Client: A lone tryptophan sits at the end of this site, on a bacterial putative endonuclease containing a URI domain.

The target sequence is: MHTESYVYLLTNKHNNVLYTGVTHDLIRRVYEHKNKLVAGFTQKYNVDRLVYFEVCSGIVMAIEREKQVKGWS

The starting antibody Fv is: VH: QVQLVQSGAEVKKPGSSVKVSCKASGGSLSKHQVSWVRQAPGQGLEWMGWILPLFGTTNYAQKFQGRVIITADESSNTAYMELNSLKSEDTAVYYCAKRGSPTSPLQDIWLLLARQIWGQGTMVTVSS VL: DIVLTQTPLSLPVSLGDQASISCRSSQSLLKSDGNNVLHWYLQKPGQSPKLLIYKASNRASGVPDRFSGSGSGTDFTLKISRVEAEDLGVYFCSQMYNILGRTFGAGTKLELK

Predicted starting complex, target first:
């Protein structure tokens, strides 16, 4: 049985860079970002402070919600 | 339906602190951003800051930076706002508010964020 | 912080009048996606604010069509075509240009003459 998906926004300590992601396990993903376990943009630019998330009923909803959340930047 | 119930009215002296509670019932705070807003008598609304209770992440309005501390306790489903170094101009009704959850994939994020569920308000009076 | 300036601060009307309320922002509220992140609320005595208009011109569900919002960038207007008794109260504009916070205008009190 599939569970919830999450759309989330991270920022850096200065609140001037935004990153949008999707995951099925938000707590684990936030932990991974904070410990530099996710290679790429967020690791390179120290983007690890969670400032927004939504709970979605599946991956299809999460993909559409990600578009809405990206519009915020 | 989630409801937000705040602690009772308080009378404080200048220089002291106040801590207002905001308890959720009918649902969990952990999935939502909680904001604090105040309104001085006969005046407009003033946003103070927010918290993501699940993670403890906060953001404060510049005016209140250094004087406000917003916290949350997941086990009691309660958010708190503490305002330090109180002055007479801090006399106001203090509200907590939370956003709803999206109800469909296409729900407009701006509408979701603009529409909020509010607590009943807590009057804090600062007088010498 | 983005400052929102509302005019007038008090607006006396008779029932049936048209009412117009201005909100001016210290910086543009137009996002790159074409949306203006400016919202209008009504607060009736003893109540919390209720959403009327979001994204400058979109009526929230259940809001009568006598309410309309317009404007872009820095200048925004809320209009009520025919004021009814239930429309009395204080109107606020509010902005959410970035994820991190919001500000409100000082409010416009719509009241009977």
């Amino acid at each position: 049985m599939h569970t919830e998906s999450y759309v989330y926004l991270l920022t850096n300590k200065h609140n001037n860079v935004l990153y949008t992601g999707v995951t099925h396990d938000l707590i684990r993903r936030v932990y991974e970002h904070k410990n530099k376990l996710v290679a790429g943009f967020t690791q390179k630019y120290n983007v690890d402070r969670l400032v927004y998330f939504e709970v979605c009923s599946g991956i299809v909803m999460a993909i559409e919600r990600e578009k809405q959340v990206k519009g915020w930047s | 339906q989630v409801q937000l119930v705040q602690s009772g009215a308080e009378v404080k002296k200048p220089g002291s602190s106040v801590k207002v509670s905001c308890k959720a019932s009918g649902g969990s705070l952990s999935k939502h951003q909680v904001s604090w807003v105040r309104q001085a008598p006969g005046q407009g609304l003033e946003w103070m800051g927010w918290i993501l209770p699940l993670f403890g992440t906060t953001n404060y309005a510049q005016k209140f930076q250094g004087r406000v501390i917003i916290t949350a306790d997941e086990s009691s489903n309660t958010a708190y706002m503490e305002l330090n170094s109180l002055k007479s101009e801090d006399t106001a009704v203090y509200y907590c508010a939370k956003r709803g959850s999206p109800t469909s994939p296409l729900q407009d994020i701006w509408l979701l964020l603009a529409r909020q569920i509010w607590g009943q308000g807590t009057m804090v009076t600062v007088s010498s | 912080d983005i400052v929102l300036t509302q005019t007038p601060l008090s607006l006396p009307v008779s029932l049936g009048d048209q009412a117009s309320i201005s909100c001016r922002s210290s910086q543009s509220l137009l996002k790159s996606d074409g949306n203006n992140v400016l919202h209008w609320y009504l607060q009736k005595p003893g109540q919390s604010p209720k959403l009327l208009i979001y994204k400058a011109s979109n009526r929230a569900s259940g809001v009568p069509d006598r309410f309309s919002g317009s404007g872009s960038g820095t200048d925004f207007t809320l209009k009520i075509s025919r004021v009814e008794a239930e429309d009395l109260g204080v109107y606020f504009c509010s902005q959410m240009y970035n994820i991190l916070g919001r500000t409100f205008g000082a409010g416009t009190k719509l009241e009977l003459k």

Consultant: Every structure and binding outcome here is computed, not measured. Numbering is sequential along each chain. Binder residues are marked heavy or light, and unmarked ones, like that tryptophan, Trp72, belong to the target.

Client: What does light Ile99Val, in CDR-L3, do?

Consultant: It is predicted to stabilize the complex and becomes the parent, the design that further edits build on. Valine keeps isoleucine's contacts with Leu9, Val51 and Trp72 but loses Tyr52, while light Met96 gains a backbone hydrogen bond to Trp72. The smaller side chain may let the loop settle better.

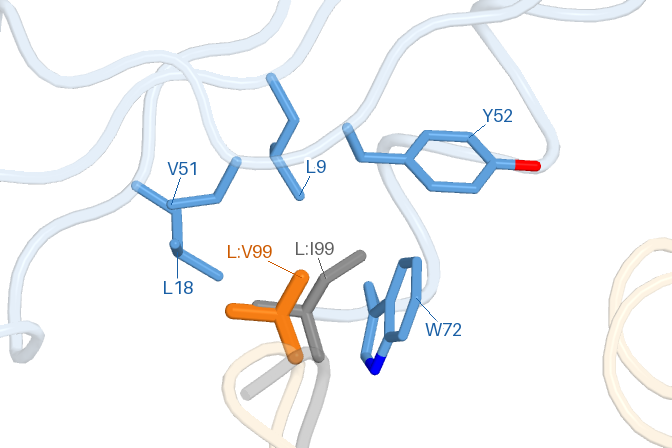
Light Ile99Val, with the old side chain gray, the new orange, and target residues including Leu9, Val51 and Trp72 blue. The close-ups each come from a single predicted structure, whose polar contacts are dashed; the text follows the consensus of the predictions, so the two can differ.

Client: And heavy Asp108Gln, in CDR-H3?

Consultant: That is predicted to destabilize the complex, so the parent stays. Aspartate only grazes Arg65 and Gln68, and glutamine just Gln68. Such faint contacts explain little, though a negative charge near Arg65 may help.

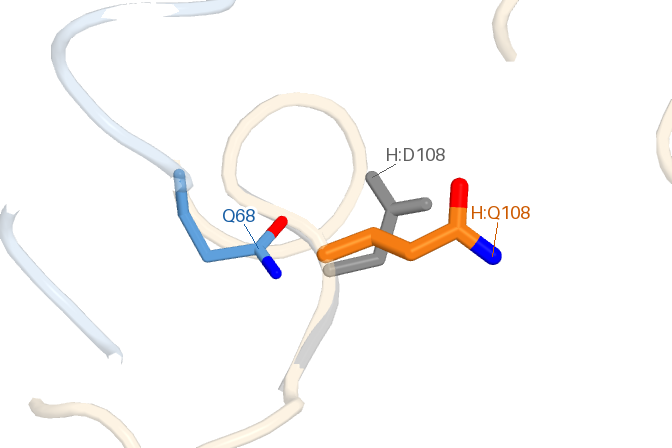
Heavy Asp108Gln beside target Gln68.

Client: What about heavy Lys31Arg with heavy Gln107Tyr?

Consultant: The pair is predicted to destabilize it greatly and is dropped. In CDR-H1, arginine keeps the Glu4 salt bridge and Val55 contact, adding Phe53. In CDR-H3, tyrosine rests against Arg65 but loses a backbone hydrogen bond to Gln68. Heavy Pro102 and heavy Pro105 also lose contacts, suggesting a displaced loop, but neither edit is isolated.

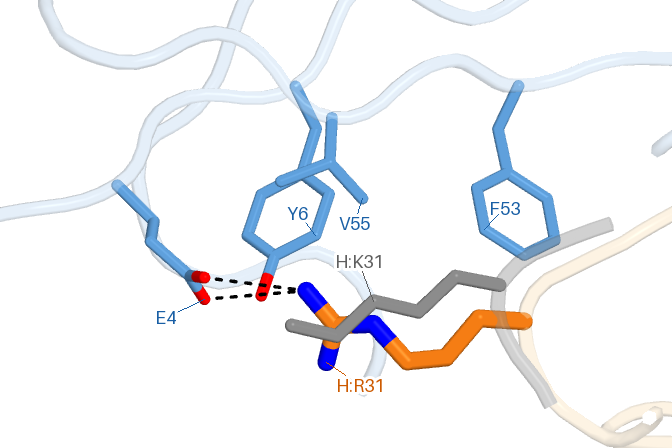
Heavy Lys31Arg with target Glu4, Phe53 and Val55.

Client: How does light Leu100Tyr, in CDR-L3, fare?

Consultant: Predicted stability is about unchanged, so the parent stands. Leucine contacts only Asn15, whereas tyrosine lies against Thr11, Asn15 and Val51 and hydrogen-bonds to Thr11 and the Asn15 backbone. Extra contacts need not bring a gain.

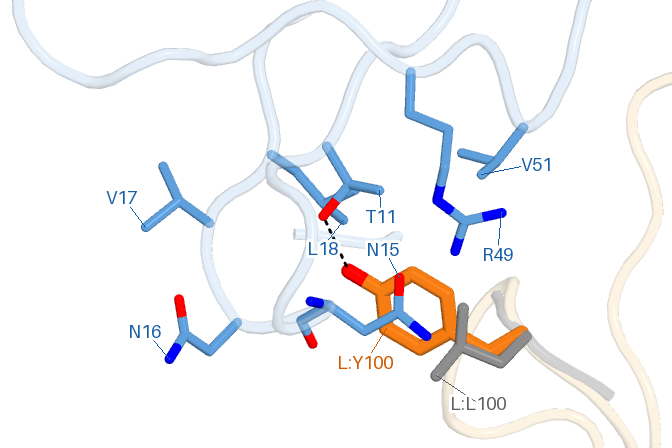
Light Leu100Tyr with target Thr11, Asn15 and Val51.

Client: And heavy Arg99Gly, at the base of CDR-H3?

Consultant: It is predicted to destabilize the complex sharply, so arginine stays. Its packing against Tyr52 and hydrogen bond to the Phe53 backbone vanish, as does heavy Pro105's backbone bond to Arg65. Glycine may also loosen the loop.

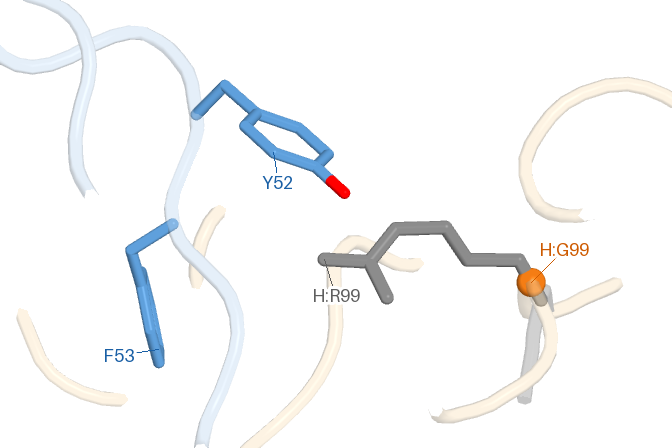
Heavy Arg99Gly with target Tyr52 and Phe53.

Client: This round combines heavy Leu111Ala and light Val99Thr. What happens?

Consultant: A large destabilization is predicted, and neither is kept. Threonine puts a hydroxyl in a hydrophobic patch and loses Val51, while light Met96's bond to Trp72 disappears. Heavy position 111 has no lasting target contact either way, but its leucine could support CDR-H3, so either edit may be responsible.

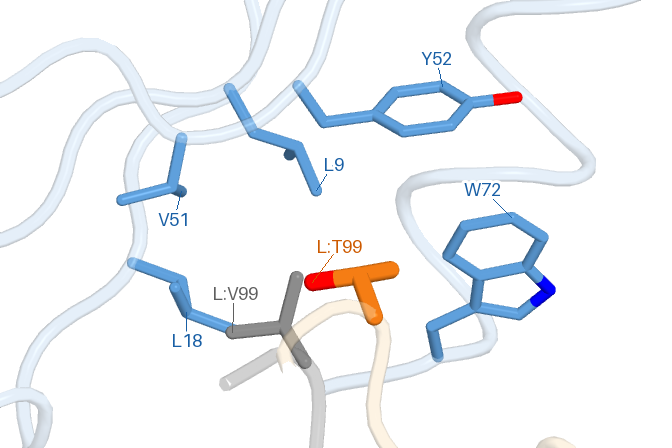
Light Val99Thr with target Leu9, Val51 and Trp72.

Client: What about heavy Pro102Ser, in CDR-H3?

Consultant: It is predicted to destabilize the complex and is set aside. Proline lies against Glu54, Met61 and Arg65, and serine holds none of them. Heavy Ile109 also loses Val69 and heavy Leu113 loses Tyr52, suggesting that the rigid ring organizes the loop.

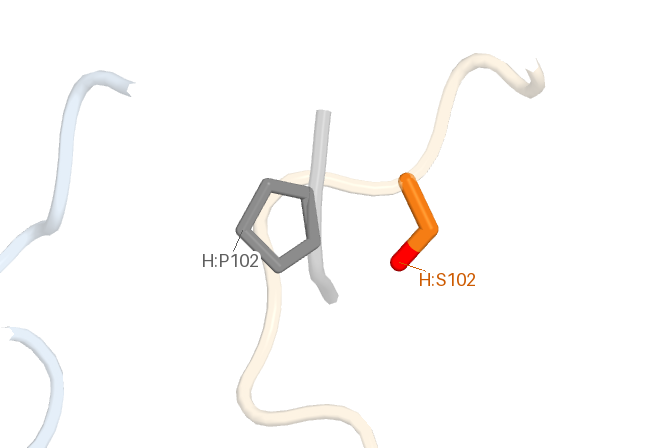
Heavy Pro102Ser, with the old binder overlaid on the new pose.

Client: And heavy Ile109Leu, in the same loop?

Consultant: This is predicted to destabilize it strongly, so isoleucine remains. Leucine retains Gln68, Val69 and Trp72 but trades Tyr52 for Arg65, and heavy Pro102 leaves Met61 and Arg65. The two side chains are the same size, so branching probably matters.

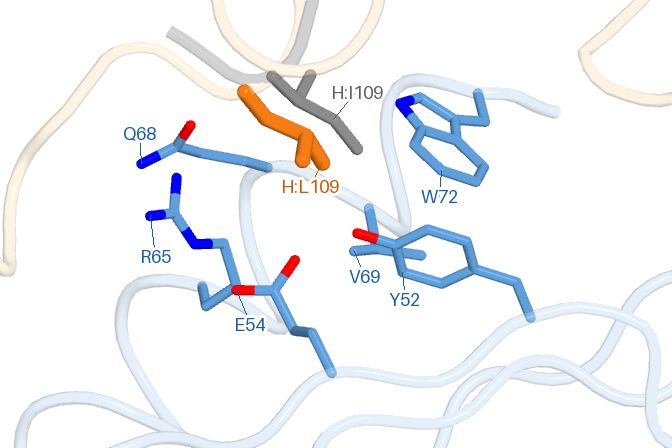
Heavy Ile109Leu with target Tyr52, Arg65, Val69 and Trp72.

Client: What do heavy Ser30Asp and light Ser32Asp do together?

Consultant: They leave predicted stability much the same and are not carried forward. Before and after, the CDR-H1 position merely brushes Phe53 and the CDR-L1 position Ser73. The new charges probably stay in water at the rim.

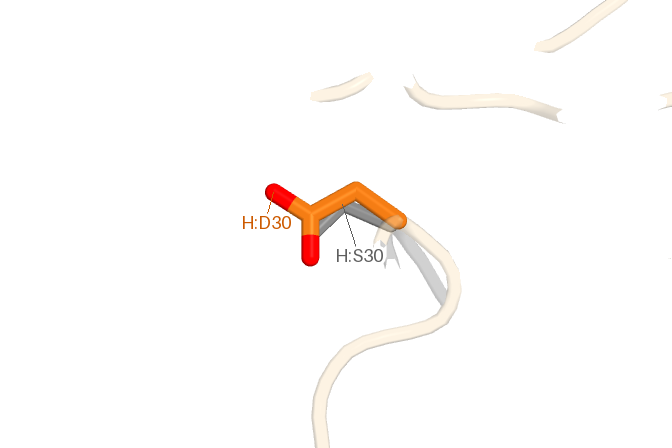
Heavy Ser30Asp, with no target residue near enough to draw.

Client: How about heavy Leu113Met with light Leu100Tyr?

Consultant: Together they are predicted to stabilize the complex, and both enter the parent. In CDR-H3, methionine meets Tyr52 and Trp72 as leucine did. Tyrosine again bonds to Thr11 and Asn15, and light Val99 gains Tyr52 as heavy Arg99 eases off it. Since tyrosine alone makes little difference, flexible methionine probably contributes, by itself or in partnership.

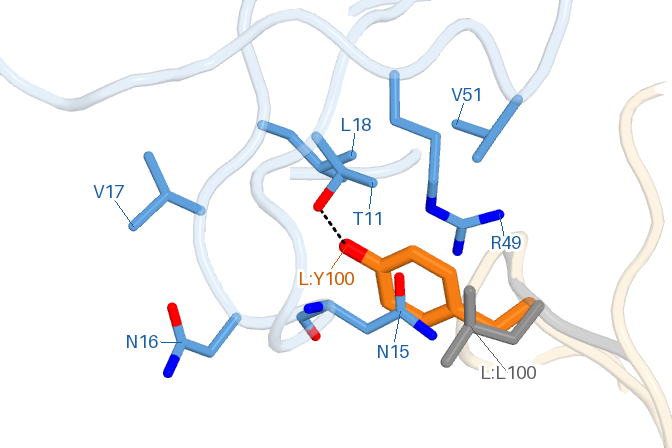
Light Leu100Tyr beside target Thr11, Asn15 and Val51.

Client: And heavy Lys31Phe with heavy Ile109Thr?

Consultant: They are predicted to destabilize the new parent's complex severely and are dropped. Phenylalanine gains Tyr6 and Phe53 but forfeits the Glu4 salt bridge. Threonine hydrogen-bonds to Arg65 and Gln68 but abandons Tyr52 and Val69. Lost charge, lost hydrophobic packing or both could explain it.

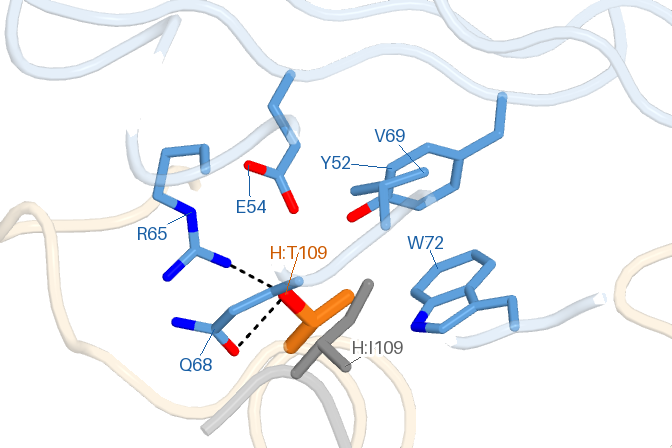
Heavy Ile109Thr with target Tyr52, Arg65, Gln68 and Trp72.

Client: What of heavy Thr58Asn, in CDR-H2, with heavy Arg99Leu?

Consultant: The prediction is a large destabilization, so the parent holds. Asparagine loses threonine's backbone hydrogen bond to Arg49. Arginine now only skims Tyr52, Phe53 and Glu54, and leucine skims Tyr52 alone. These modest contact changes do not fully explain the drop.

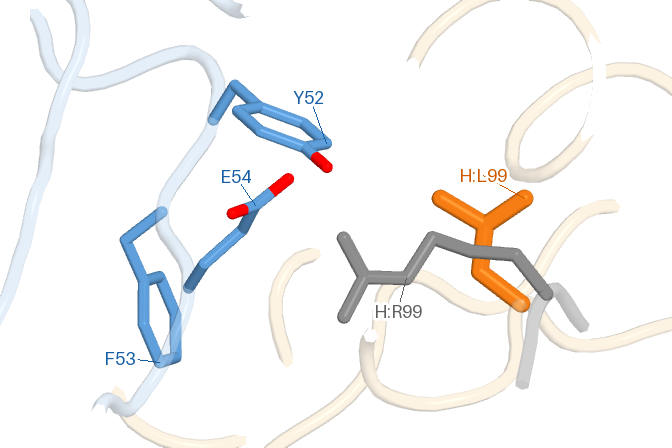
Heavy Arg99Leu with target Tyr52, Phe53 and Glu54.

Client: How does the round with heavy Pro105Gln go?

Consultant: The edit is predicted to destabilize the complex greatly and is discarded. This CDR-H3 proline meets helical Met61 and Glu64, with a backbone bond to Arg65. Glutamine keeps only Met61 and adds Cys56. Loop neighbours lose contacts too, so proline probably sets the loop's shape.

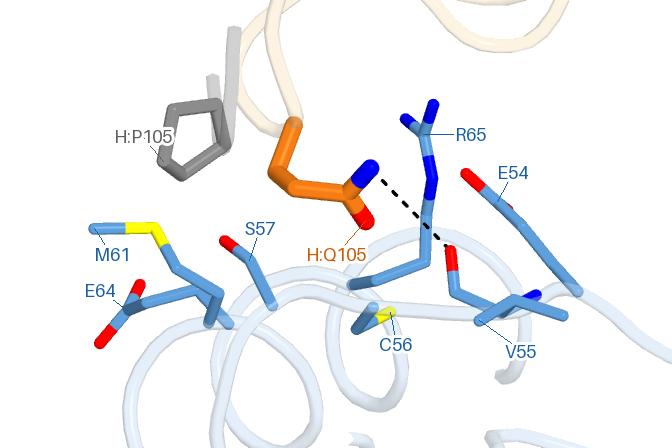
Heavy Pro105Gln with target Cys56, Met61, Glu64 and Arg65.

Client: And heavy Ser30Val?

Consultant: Predicted stability is essentially level, and serine stays. Either side chain just brushes Phe53. Along with the aspartate variant, that suggests a tolerant edge position.

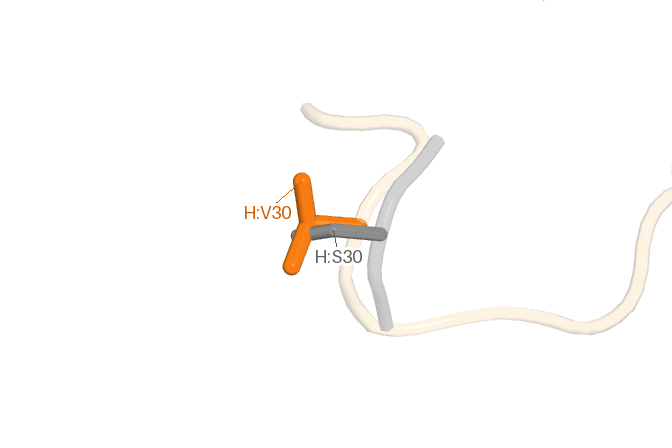
Heavy Ser30Val, with no target residue close enough to show.

Client: What about heavy Thr58Asp with light Tyr100Asn?

Consultant: These are predicted to destabilize it sharply, and neither is adopted. Aspartate loses the backbone bond to Arg49, while the shorter asparagine gives up tyrosine's packing and its hydrogen bonds to Thr11 and Asn15. Their shares of the loss cannot be separated.

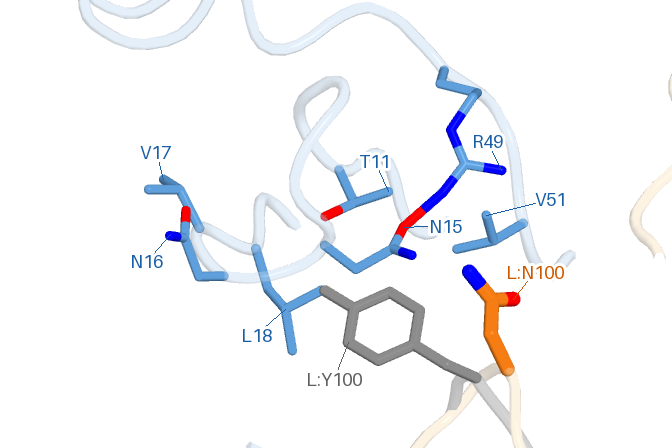
Light Tyr100Asn with target Thr11, Asn15, Arg49 and Val51.

Client: And heavy Thr57Asp, in CDR-H2?

Consultant: It is predicted to destabilize the complex strongly, so threonine stays. Threonine hardly reaches Arg49 and Leu50, whereas aspartate forms a salt bridge with Lys34 and bonds to the Leu50 backbone. Light Val99 loses Tyr52, however. The contacts explain this poorly, but stripping water from the carboxylate may cost more than its bonds repay.

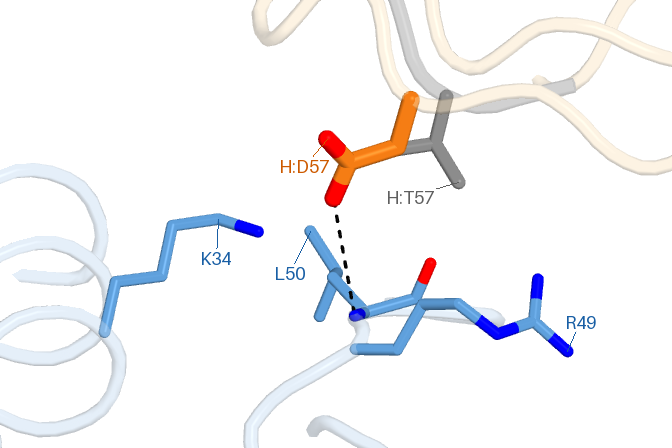
Heavy Thr57Asp with target Lys34, Arg49 and Leu50.

Client: Which design comes out best?

Consultant: The one carrying light Ile99Val, light Leu100Tyr and heavy Leu113Met. Its complex is predicted to be far more stable than the starting one, with moderate confidence in the modelled interface.

Its sequence is: VH: QVQLVQSGAEVKKPGSSVKVSCKASGGSLSKHQVSWVRQAPGQGLEWMGWILPLFGTTNYAQKFQGRVIITADESSNTAYMELNSLKSEDTAVYYCAKRGSPTSPLQDIWLLMARQIWGQGTMVTVSS VL: DIVLTQTPLSLPVSLGDQASISCRSSQSLLKSDGNNVLHWYLQKPGQSPKLLIYKASNRASGVPDRFSGSGSGTDFTLKISRVEAEDLGVYFCSQMYNVYGRTFGAGTKLELK

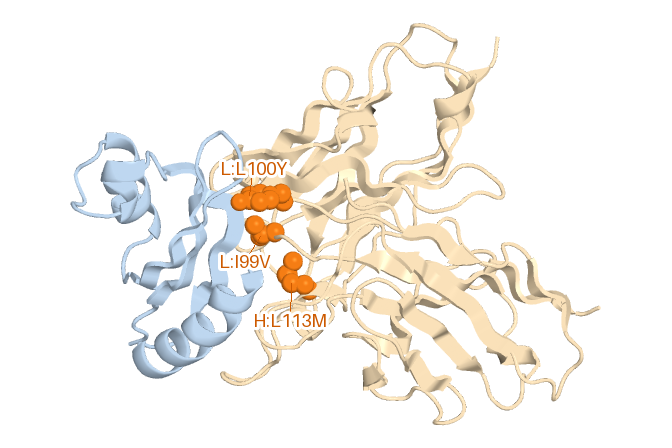
The final complex, with the target pale blue, the binder pale orange and the changed side chains as orange spheres.

Client: So what does this target want from a binder?

Consultant: The predictions favor closely fitted hydrophobic side chains around Tyr52 and Trp72: heavy Ile109, light Val99 and heavy Met113, the last paired with light Tyr100 reaching Thr11 and Asn15. They favor rigid heavy Pro102 and heavy Pro105 along the helix bearing Met61, and heavy Arg99 at the loop's base.

Heavy Phe55 covers the hydrophobic patch around Leu26 and Phe53, and heavy Trp110 flanks Trp72, though neither is varied. Heavy Lys31 facing Glu4 and heavy Thr58 facing Arg49 look worth keeping, on evidence from paired edits only.

The predictions disfavor replacing those prolines, reshaping heavy Ile109, swapping heavy Asp108 for glutamine, putting aspartate at heavy position 57 and, less certainly, making the hydrophobic centre polar. A new hydrogen bond or salt bridge alone is no reason to expect tighter binding.